Researcher: The target is a DUF1569 domain-containing protein from a Flavobacteriales bacterium: MYLDSNNIEKYLKRLDENSFPKWGTLNPSQMLFHCNTFIEVSLGRKKMSFITRIFSRLFFRYLFLKYLNYIDFNINKFKRNSATLPIFKIFPKAIDLDNEKKRLIKIYKKVEEINTDNVIHQMYGQISSLELKKLVRFHTSYHFNQFGLFS
The starting design is an 82-residue minibinder: DDEILDEIVEEALRILRRFSELAKSNKRFASGSSLNRAFAAAVLSMLFDEEELKRIEKIFKKNGFKLSFKDVLKLFGFKYSF

Here is the predicted structure of the unmutated complex.
Amino acid sequence: MYLDSNNIEKYLKRLDENSFPKWGTLNPSQMLFHCNTFIEVSLGRKKMSFITRIFSRLFFRYLFLKYLNYIDFNINKFKRNSATLPIFKIFPKAIDLDNEKKRLIKIYKKVEEINTDNVIHQMYGQISSLELKKLVRFHTSYHFNQFGLFS
Amino acid sequence: DDEILDEIVEEALRILRRFSELAKSNKRFASGSSLNRAFAAAVLSMLFDEEELKRIEKIFKKNGFKLSFKDVLKLFGFKYSF
């Protein structure tokens, strides 16, 4: 499945407060907040600390991205129950599911609209805008699959 | 399979060795050495399962980098499973 701004709302309509993940400990609102946070960091709307940025660029650029290219960004080849950086798992006490859906629809489209050649990613350093879009699609699609939204 | 794991571990070791050399010549990098190991272990734990991580831990130890993935998870506060 190819997740884009034209079909993302259709898949989000399948998600409600009672939806269960196929794996992991996230609830639906936390999952969407997590996806939104990753994109906000990717767009520079939410800042990682200087220390985290430096060390992330050493290892995410050269290890994680290498692995993603090896599996051709195939969400079905990536392991389940993965860890993540602390910034991506700090959740508010209350999360409005519908608000997070609206946020994701808007911010996902903004990623697709990027037309520069290169971007500076806080975690990955200098990458092409195509690589940024692949990373965002991979991450969002992984979590949509986690909640069965493509089936 | 094992080939991609080995390639990624070799790249991780290459990065860690380079930073270790910098730490010997400049004291500002000395405290960063353990943080480098923690970040390497964190990324590796995102990519590989427990059996693979045990193997990687042994490879790290043979190359002078003693780091338990349990200690890394504790340090980064990984309380959610994704």
How does it sit?

Modeller: Its first two helices cover a largely hydrophobic target surface running from F55 to Y70. Its tail follows the target's loop around S82, and binder F82 nestles among target L26, H34, F91 and H143. Every structure and outcome here is a computed prediction, with no binding measured.

Researcher: The starting design is our reference. Take I to V at position 4, A to W at 40 and L to Y at 47. I4 touches target Y67 and Y70, A40 touches F59, and L47 meets F64, Y67 and F78. Good idea or bad idea for binding?

Modeller: Bad idea; predicted binding drops sharply. No reliable pose emerges, so contacts cannot explain it. Two larger aromatics may crowd the interface.

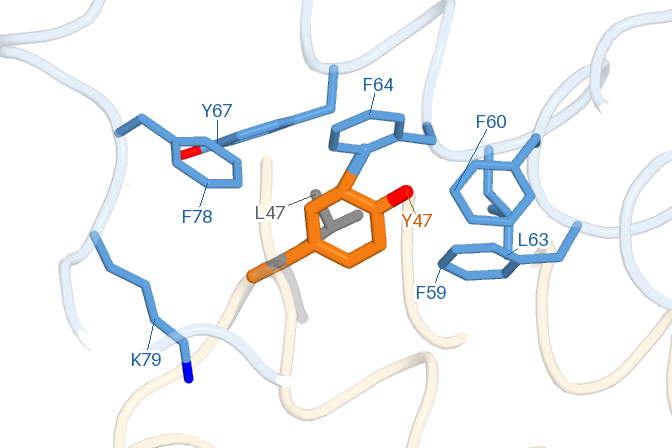
L to Y at 47 near target F64, Y67 and F78, with the old side chain gray, the new orange and the target blue. These views use one predicted model apiece and draw its polar contacts as dashes; only those that persist from model to model count as bonds in the text.

Researcher: How do E to I at 11 and F to L at 48 change affinity? E11 lies against target Y62 and L63, and F48's backbone hydrogen-bonds to K79.

Modeller: They probably lower it greatly. L48 keeps that bond, while I11 trades target Y62 for K66. A hydrocarbon may suit that lysine's surroundings less than an acid does, though either mutation could be responsible.

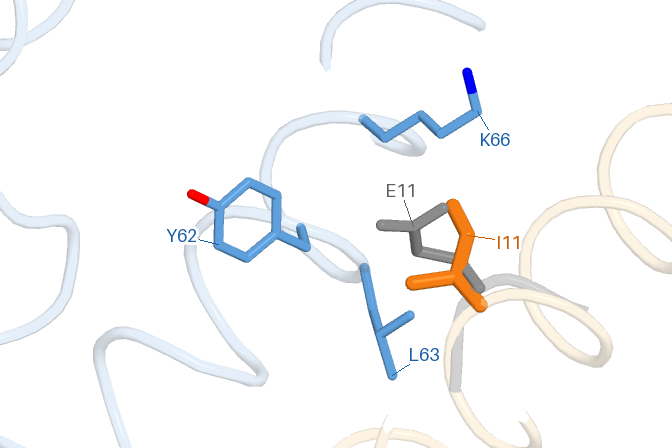
E to I at 11, with target Y62, L63 and K66.

Researcher: Predict the consequence of E to N at 11, I to L at 15 and F to V at 39. Alongside E11's contacts, I15 touches target L58, F59 and Y62, and F39 covers T52, F55 and F59.

Modeller: Probably much weaker engagement. The binder has no dependable placement, which leaves the cause open.

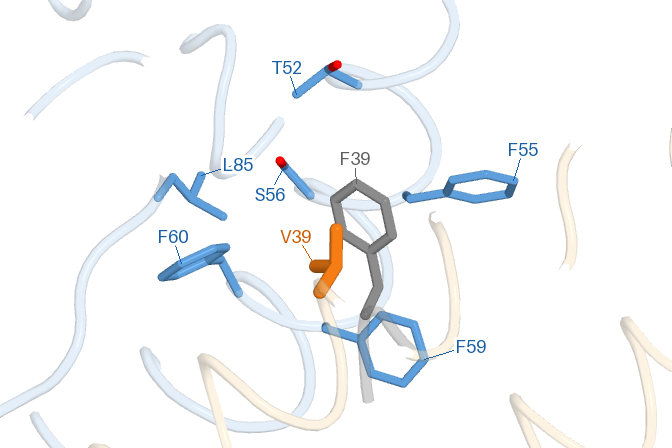
F to V at 39, with target T52, F55 and F59.

Researcher: From those same contacts, try I to R at 15 and F to H at 39, plus N to F at 36, which touches target F55 and F59. Good or bad?

Modeller: Neither, really. Predicted binding holds steady. R15 gives up target L58, F36 picks it up, and H39 retains F55 and F59. Histidine's flat ring may partly stand in for phenylalanine's.

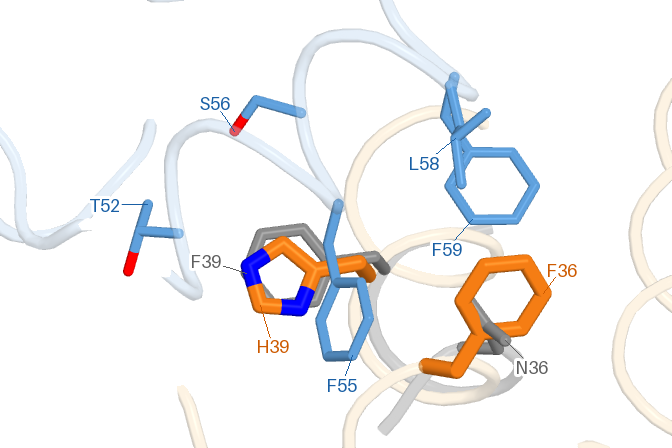
F to H at 39 and N to F at 36, with target F55, L58 and F59.

Researcher: How do L to P at 35 and L to A at 73 change affinity? L35 rests on target F55, and L73 grazes A83.

Modeller: They probably leave it unchanged. P35 still meets F55, while A73 has no lasting contact. Both leucines seem peripheral.

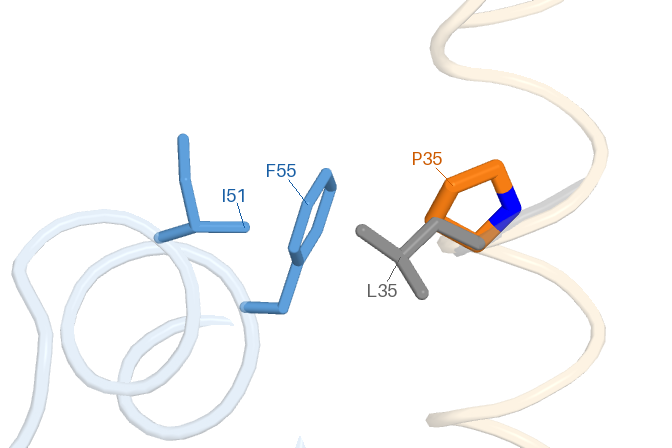
L to P at 35, with target I51 and F55.

Researcher: Predict the effect of D to S at 1 and K to E at 79. The old residues only brush target Y70 and K89, respectively.

Modeller: Probably stronger engagement, and this becomes the reference. S1 still brushes Y70, and E79 lightly touches target S82, A83 and K89. Replacing a positive charge with a negative one near K89 plausibly helps, though the mutations are not separated.

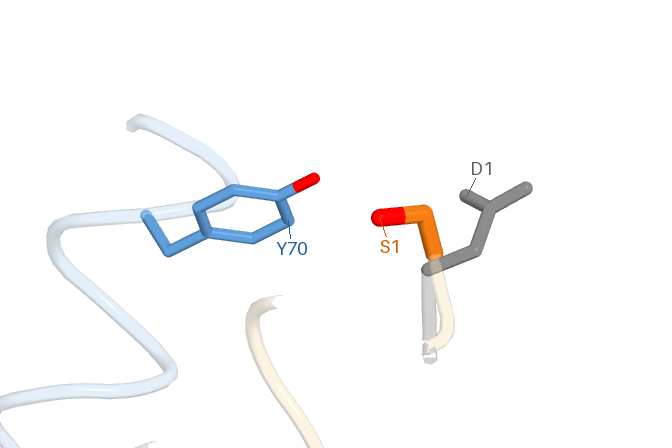
D to S at 1, with target Y70.

Researcher: Take F to Y at 19, F to M at 76 and S to G at 81. F19 has no stable target contact, F76 skims target P86 and K89, and S81 hydrogen-bonds to T25 and S82. Good or bad?

Modeller: Good idea; predicted affinity rises, and all three join the reference. Y19 reaches target F55, and M76 still skims P86. G81 keeps the backbone bonds to T25 and S82 and adds one to N81. Extra packing or glycine's conformational freedom could explain the gain.

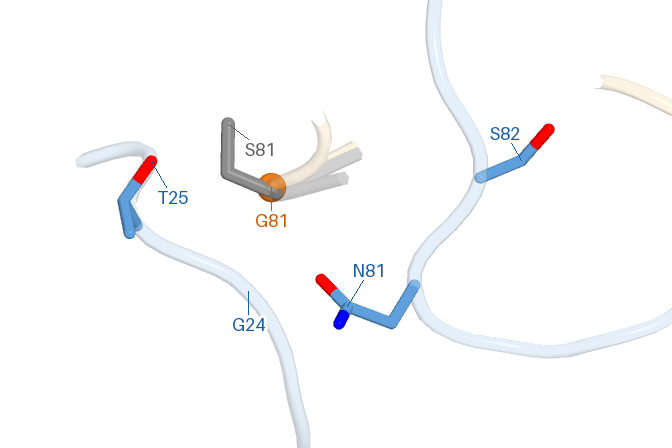
S to G at 81, with target T25, N81 and S82.

Researcher: How do F to I at 39 and F to Y at 82 change affinity? F39 now also touches target S56, and F82's neighbours include L26, H34, F91 and H143.

Modeller: They probably lower it. I39 loses target T52 and S56, and Y82 loses F91. A branched side chain may cover the target helix less well than a ring.

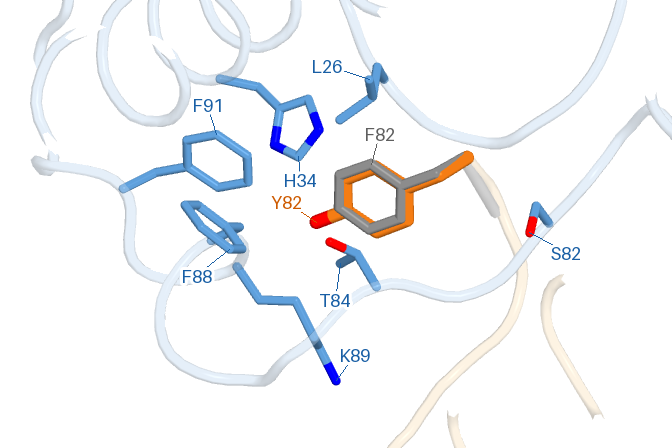
F to Y at 82, with target L26, H34 and F91.

Researcher: Predict the result of L to Q at 16, F to M at 39 and S to G at 45. L16 grazes target F59, F39 spans T52, F55, S56 and F59, and S45's backbone binds K79.

Modeller: Probably far weaker engagement. M39 loses only T52 and the other two keep their contacts, which hardly explains so large a fall. A polar residue at 16 or glycine at 45 might unsettle the binder's helices.

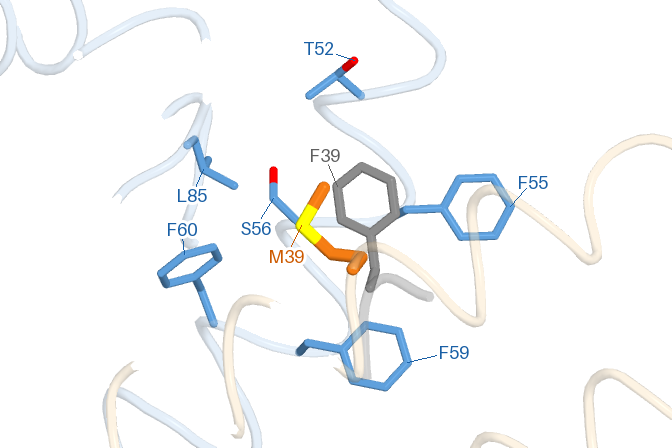
F to M at 39, with target T52, F55, S56 and F59.

Researcher: Consider A to T at 40, against target F59, and L to F at 47, against target F64, Y67 and F78. Good or bad?

Modeller: Bad idea; modelled binding drops steeply. T40 stays on F59, while F47 exchanges target F78 for L63, and nearby contacts shift. As in the first trial, these sites may lack room for more bulk.

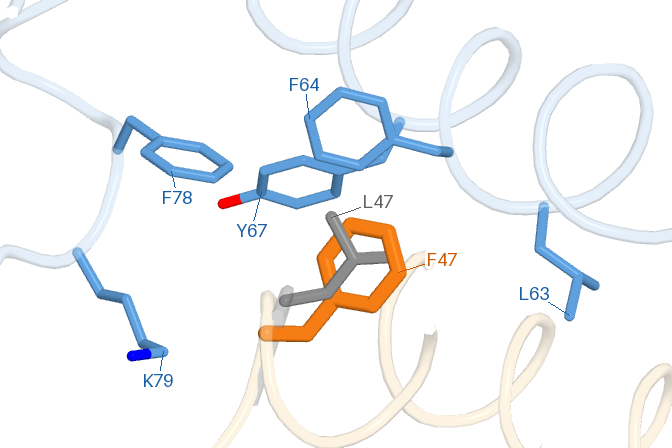
L to F at 47, with target L63, F64, Y67 and F78.

Researcher: How do L to A at 16 and F to L at 78 change affinity? L16 grazes target F59, and binder F78 lies along target A83 to P86.

Modeller: They probably lower it a lot. A16 loses its contact, and L78 only skims target T84, P86 and K89. Leucine may lack the reach to cover that stretch, and alanine may loosen the binder's own packing.

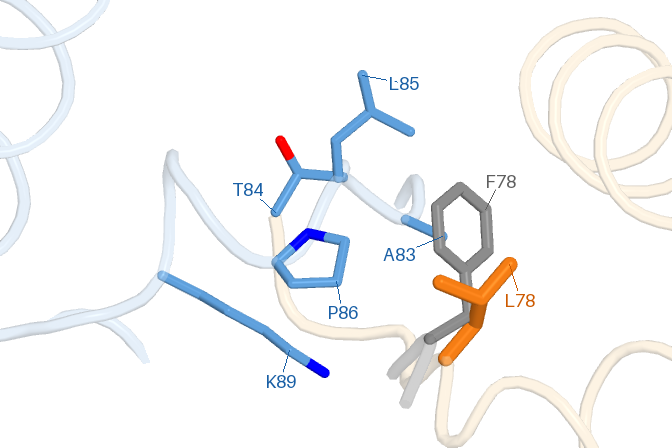
F to L at 78, with target A83 to P86 and K89.

Researcher: Predict the effect of E to K at 11, which touches target Y62 and L63, with I to L at 15, which touches L58, F59 and Y62.

Modeller: Probably weaker engagement. K11 keeps both partners, while L15 loses Y62. The charge reversal near target K66 may be unfavorable.

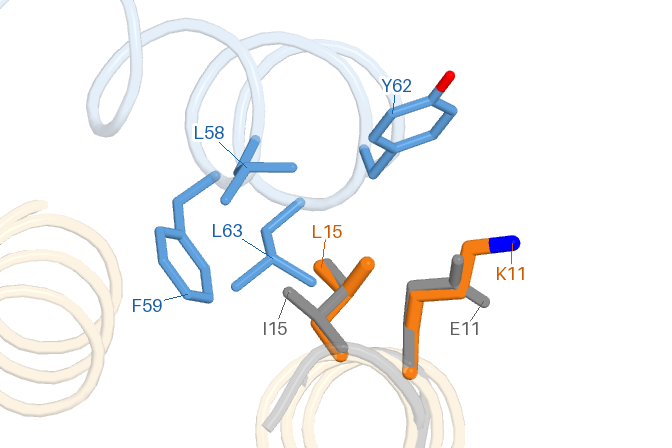
I to L at 15 and E to K at 11, with target L58, F59, Y62 and L63.

Researcher: Take I to R at 15, F to M at 78 and F to Y at 82. I15 sits by target F59, F78 along A83 to P86, and F82 between L26 and H143. Good or bad?

Modeller: Neither; computed binding barely moves. R15 keeps target F59 and Y62, M78 holds A83 to L85, and Y82 loses F91 and H143. The long chains of arginine and methionine may preserve enough packing.

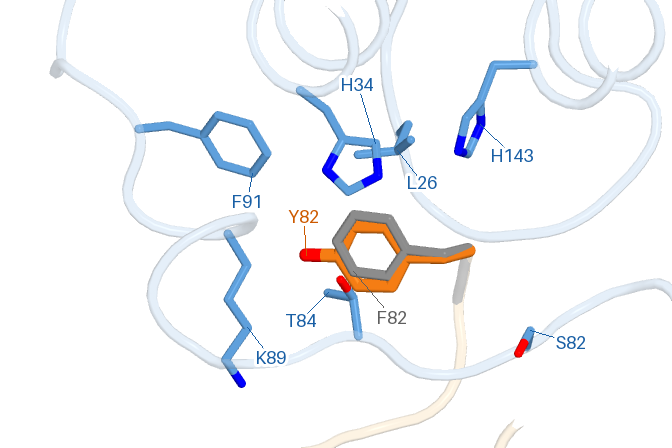
F to Y at 82, with target L26, H34, F91 and H143.

Researcher: How do E to R at 11, L to N at 16 and Y to K at 80 change affinity? E11 touches target Y62 and L63, L16 grazes F59, and Y80 covers N81 to A83.

Modeller: They probably lower it. N16 still grazes F59, and R11 hydrogen-bonds to Y62's backbone. But R11 sits near target K66 and K80 near target K79, so repulsion is a plausible cost.

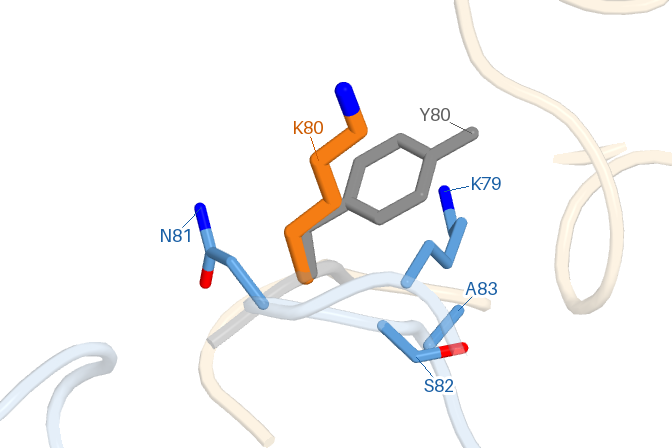
Y to K at 80, with target K79 and N81 to A83.

Researcher: Predict the result of F to V at 39 and A to G at 40. Both old residues touch target F59, and F39 also meets T52, F55 and S56.

Modeller: Probably weaker engagement. V39 loses T52 and S56, and G40 scarcely reaches F59. Shrinking both likely leaves this surface poorly covered.

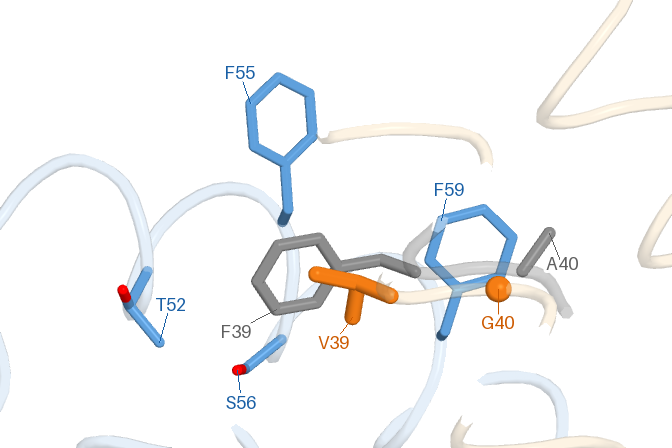
F to V at 39 and A to G at 40, with target T52, F55, S56 and F59.

Researcher: Try E to I at 7, which brushes target K66, and F to H at 82, in the pocket with target L26, K89 and F91. Good or bad?

Modeller: Bad idea; predicted binding drops. I7 rests on K66 but cannot pair with its charge. H82 hydrogen-bonds to target H34 and H143, yet loses L26, K89 and F91. The new bonds may not repay the lost packing.

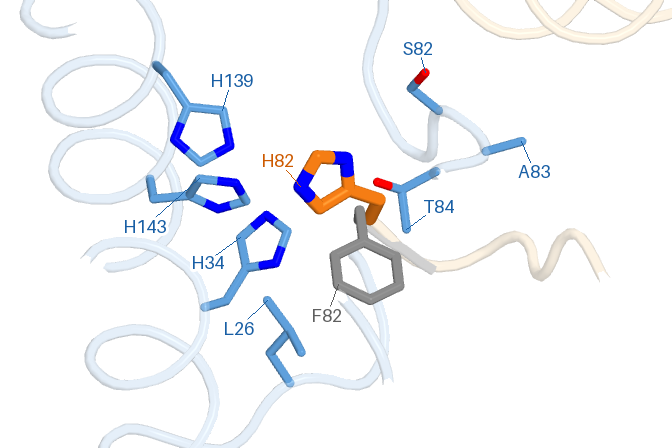
F to H at 82, with target L26, H34 and H143.

Researcher: How do Y to P at 80 and F to Y at 82 change affinity? Y80 covers target N81 to A83, and F82 fills that same pocket.

Modeller: They probably leave it unchanged. P80 retains only N81, while Y82 keeps all of phenylalanine's contacts. The ring at 80 appears dispensable, and the pocket seems to tolerate a hydroxyl.

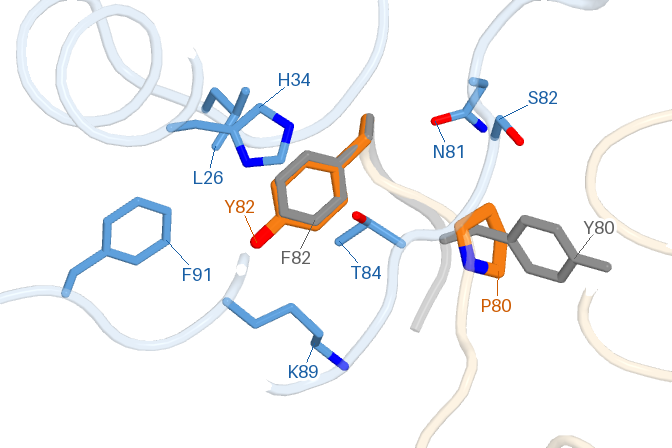
F to Y at 82 and Y to P at 80, with target L26, H34, N81 and F91.

Researcher: Predict the consequence of N to H at 36, against target F55 and F59, with F to M at 78, along target A83 to P86.

Modeller: Probably stronger engagement, making this the reference. H36 keeps both partners and M78 loses P86, so the contacts do not explain the gain. Histidine's ring may suit the two phenylalanines, while methionine may mould to the loop.

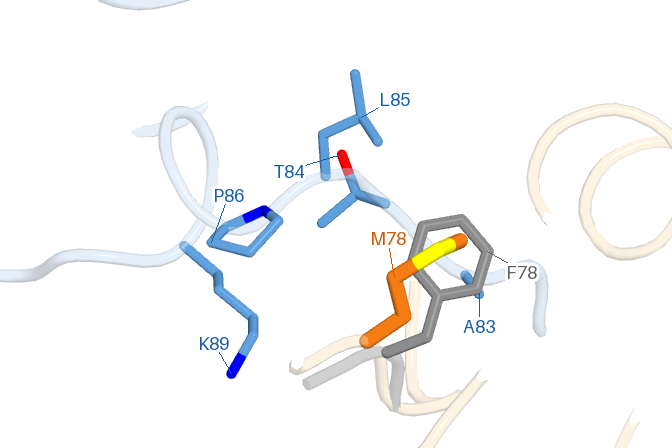
F to M at 78, with target A83 to P86.

Researcher: Which design is best overall?

Modeller: That one, predicted to be far better than the start, with a confidently modelled interface. It carries S1, Y19, H36, M76, M78, E79 and G81: SDEILDEIVEEALRILRRYSELAKSNKRFASGSSLHRAFAAAVLSMLFDEEELKRIEKIFKKNGFKLSFKDVLKLMGMEYGF

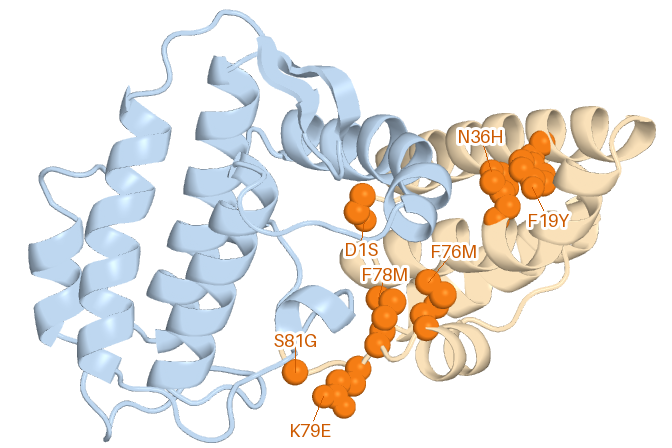
The whole final complex, target pale blue and binder pale orange, with changed side chains as orange spheres.

Researcher: What does this target want from a binder?

Modeller: Mutations came in groups, so individual preferences are inferred. The predictions favor close packing over the target's F55 to Y67 surface: a ring at binder position 39, alanine at 40 and leucine at 47, with Y19 and H36 beside target F55. Binder V43 and M46, never varied, also carry this interface. The tail favors methionine or phenylalanine at 78, backbone hydrogen bonds through glycine at 81, and phenylalanine or tyrosine at 82.

Acids at binder positions 7, 11 and 79 suit the nearby target lysines K66 and K89. The predictions argue against positive charges at 11 or 80, aliphatic side chains at 39, extra bulk at 40 or 47, leucine at 15 or 78, histidine at 82, and small or polar replacements for L16.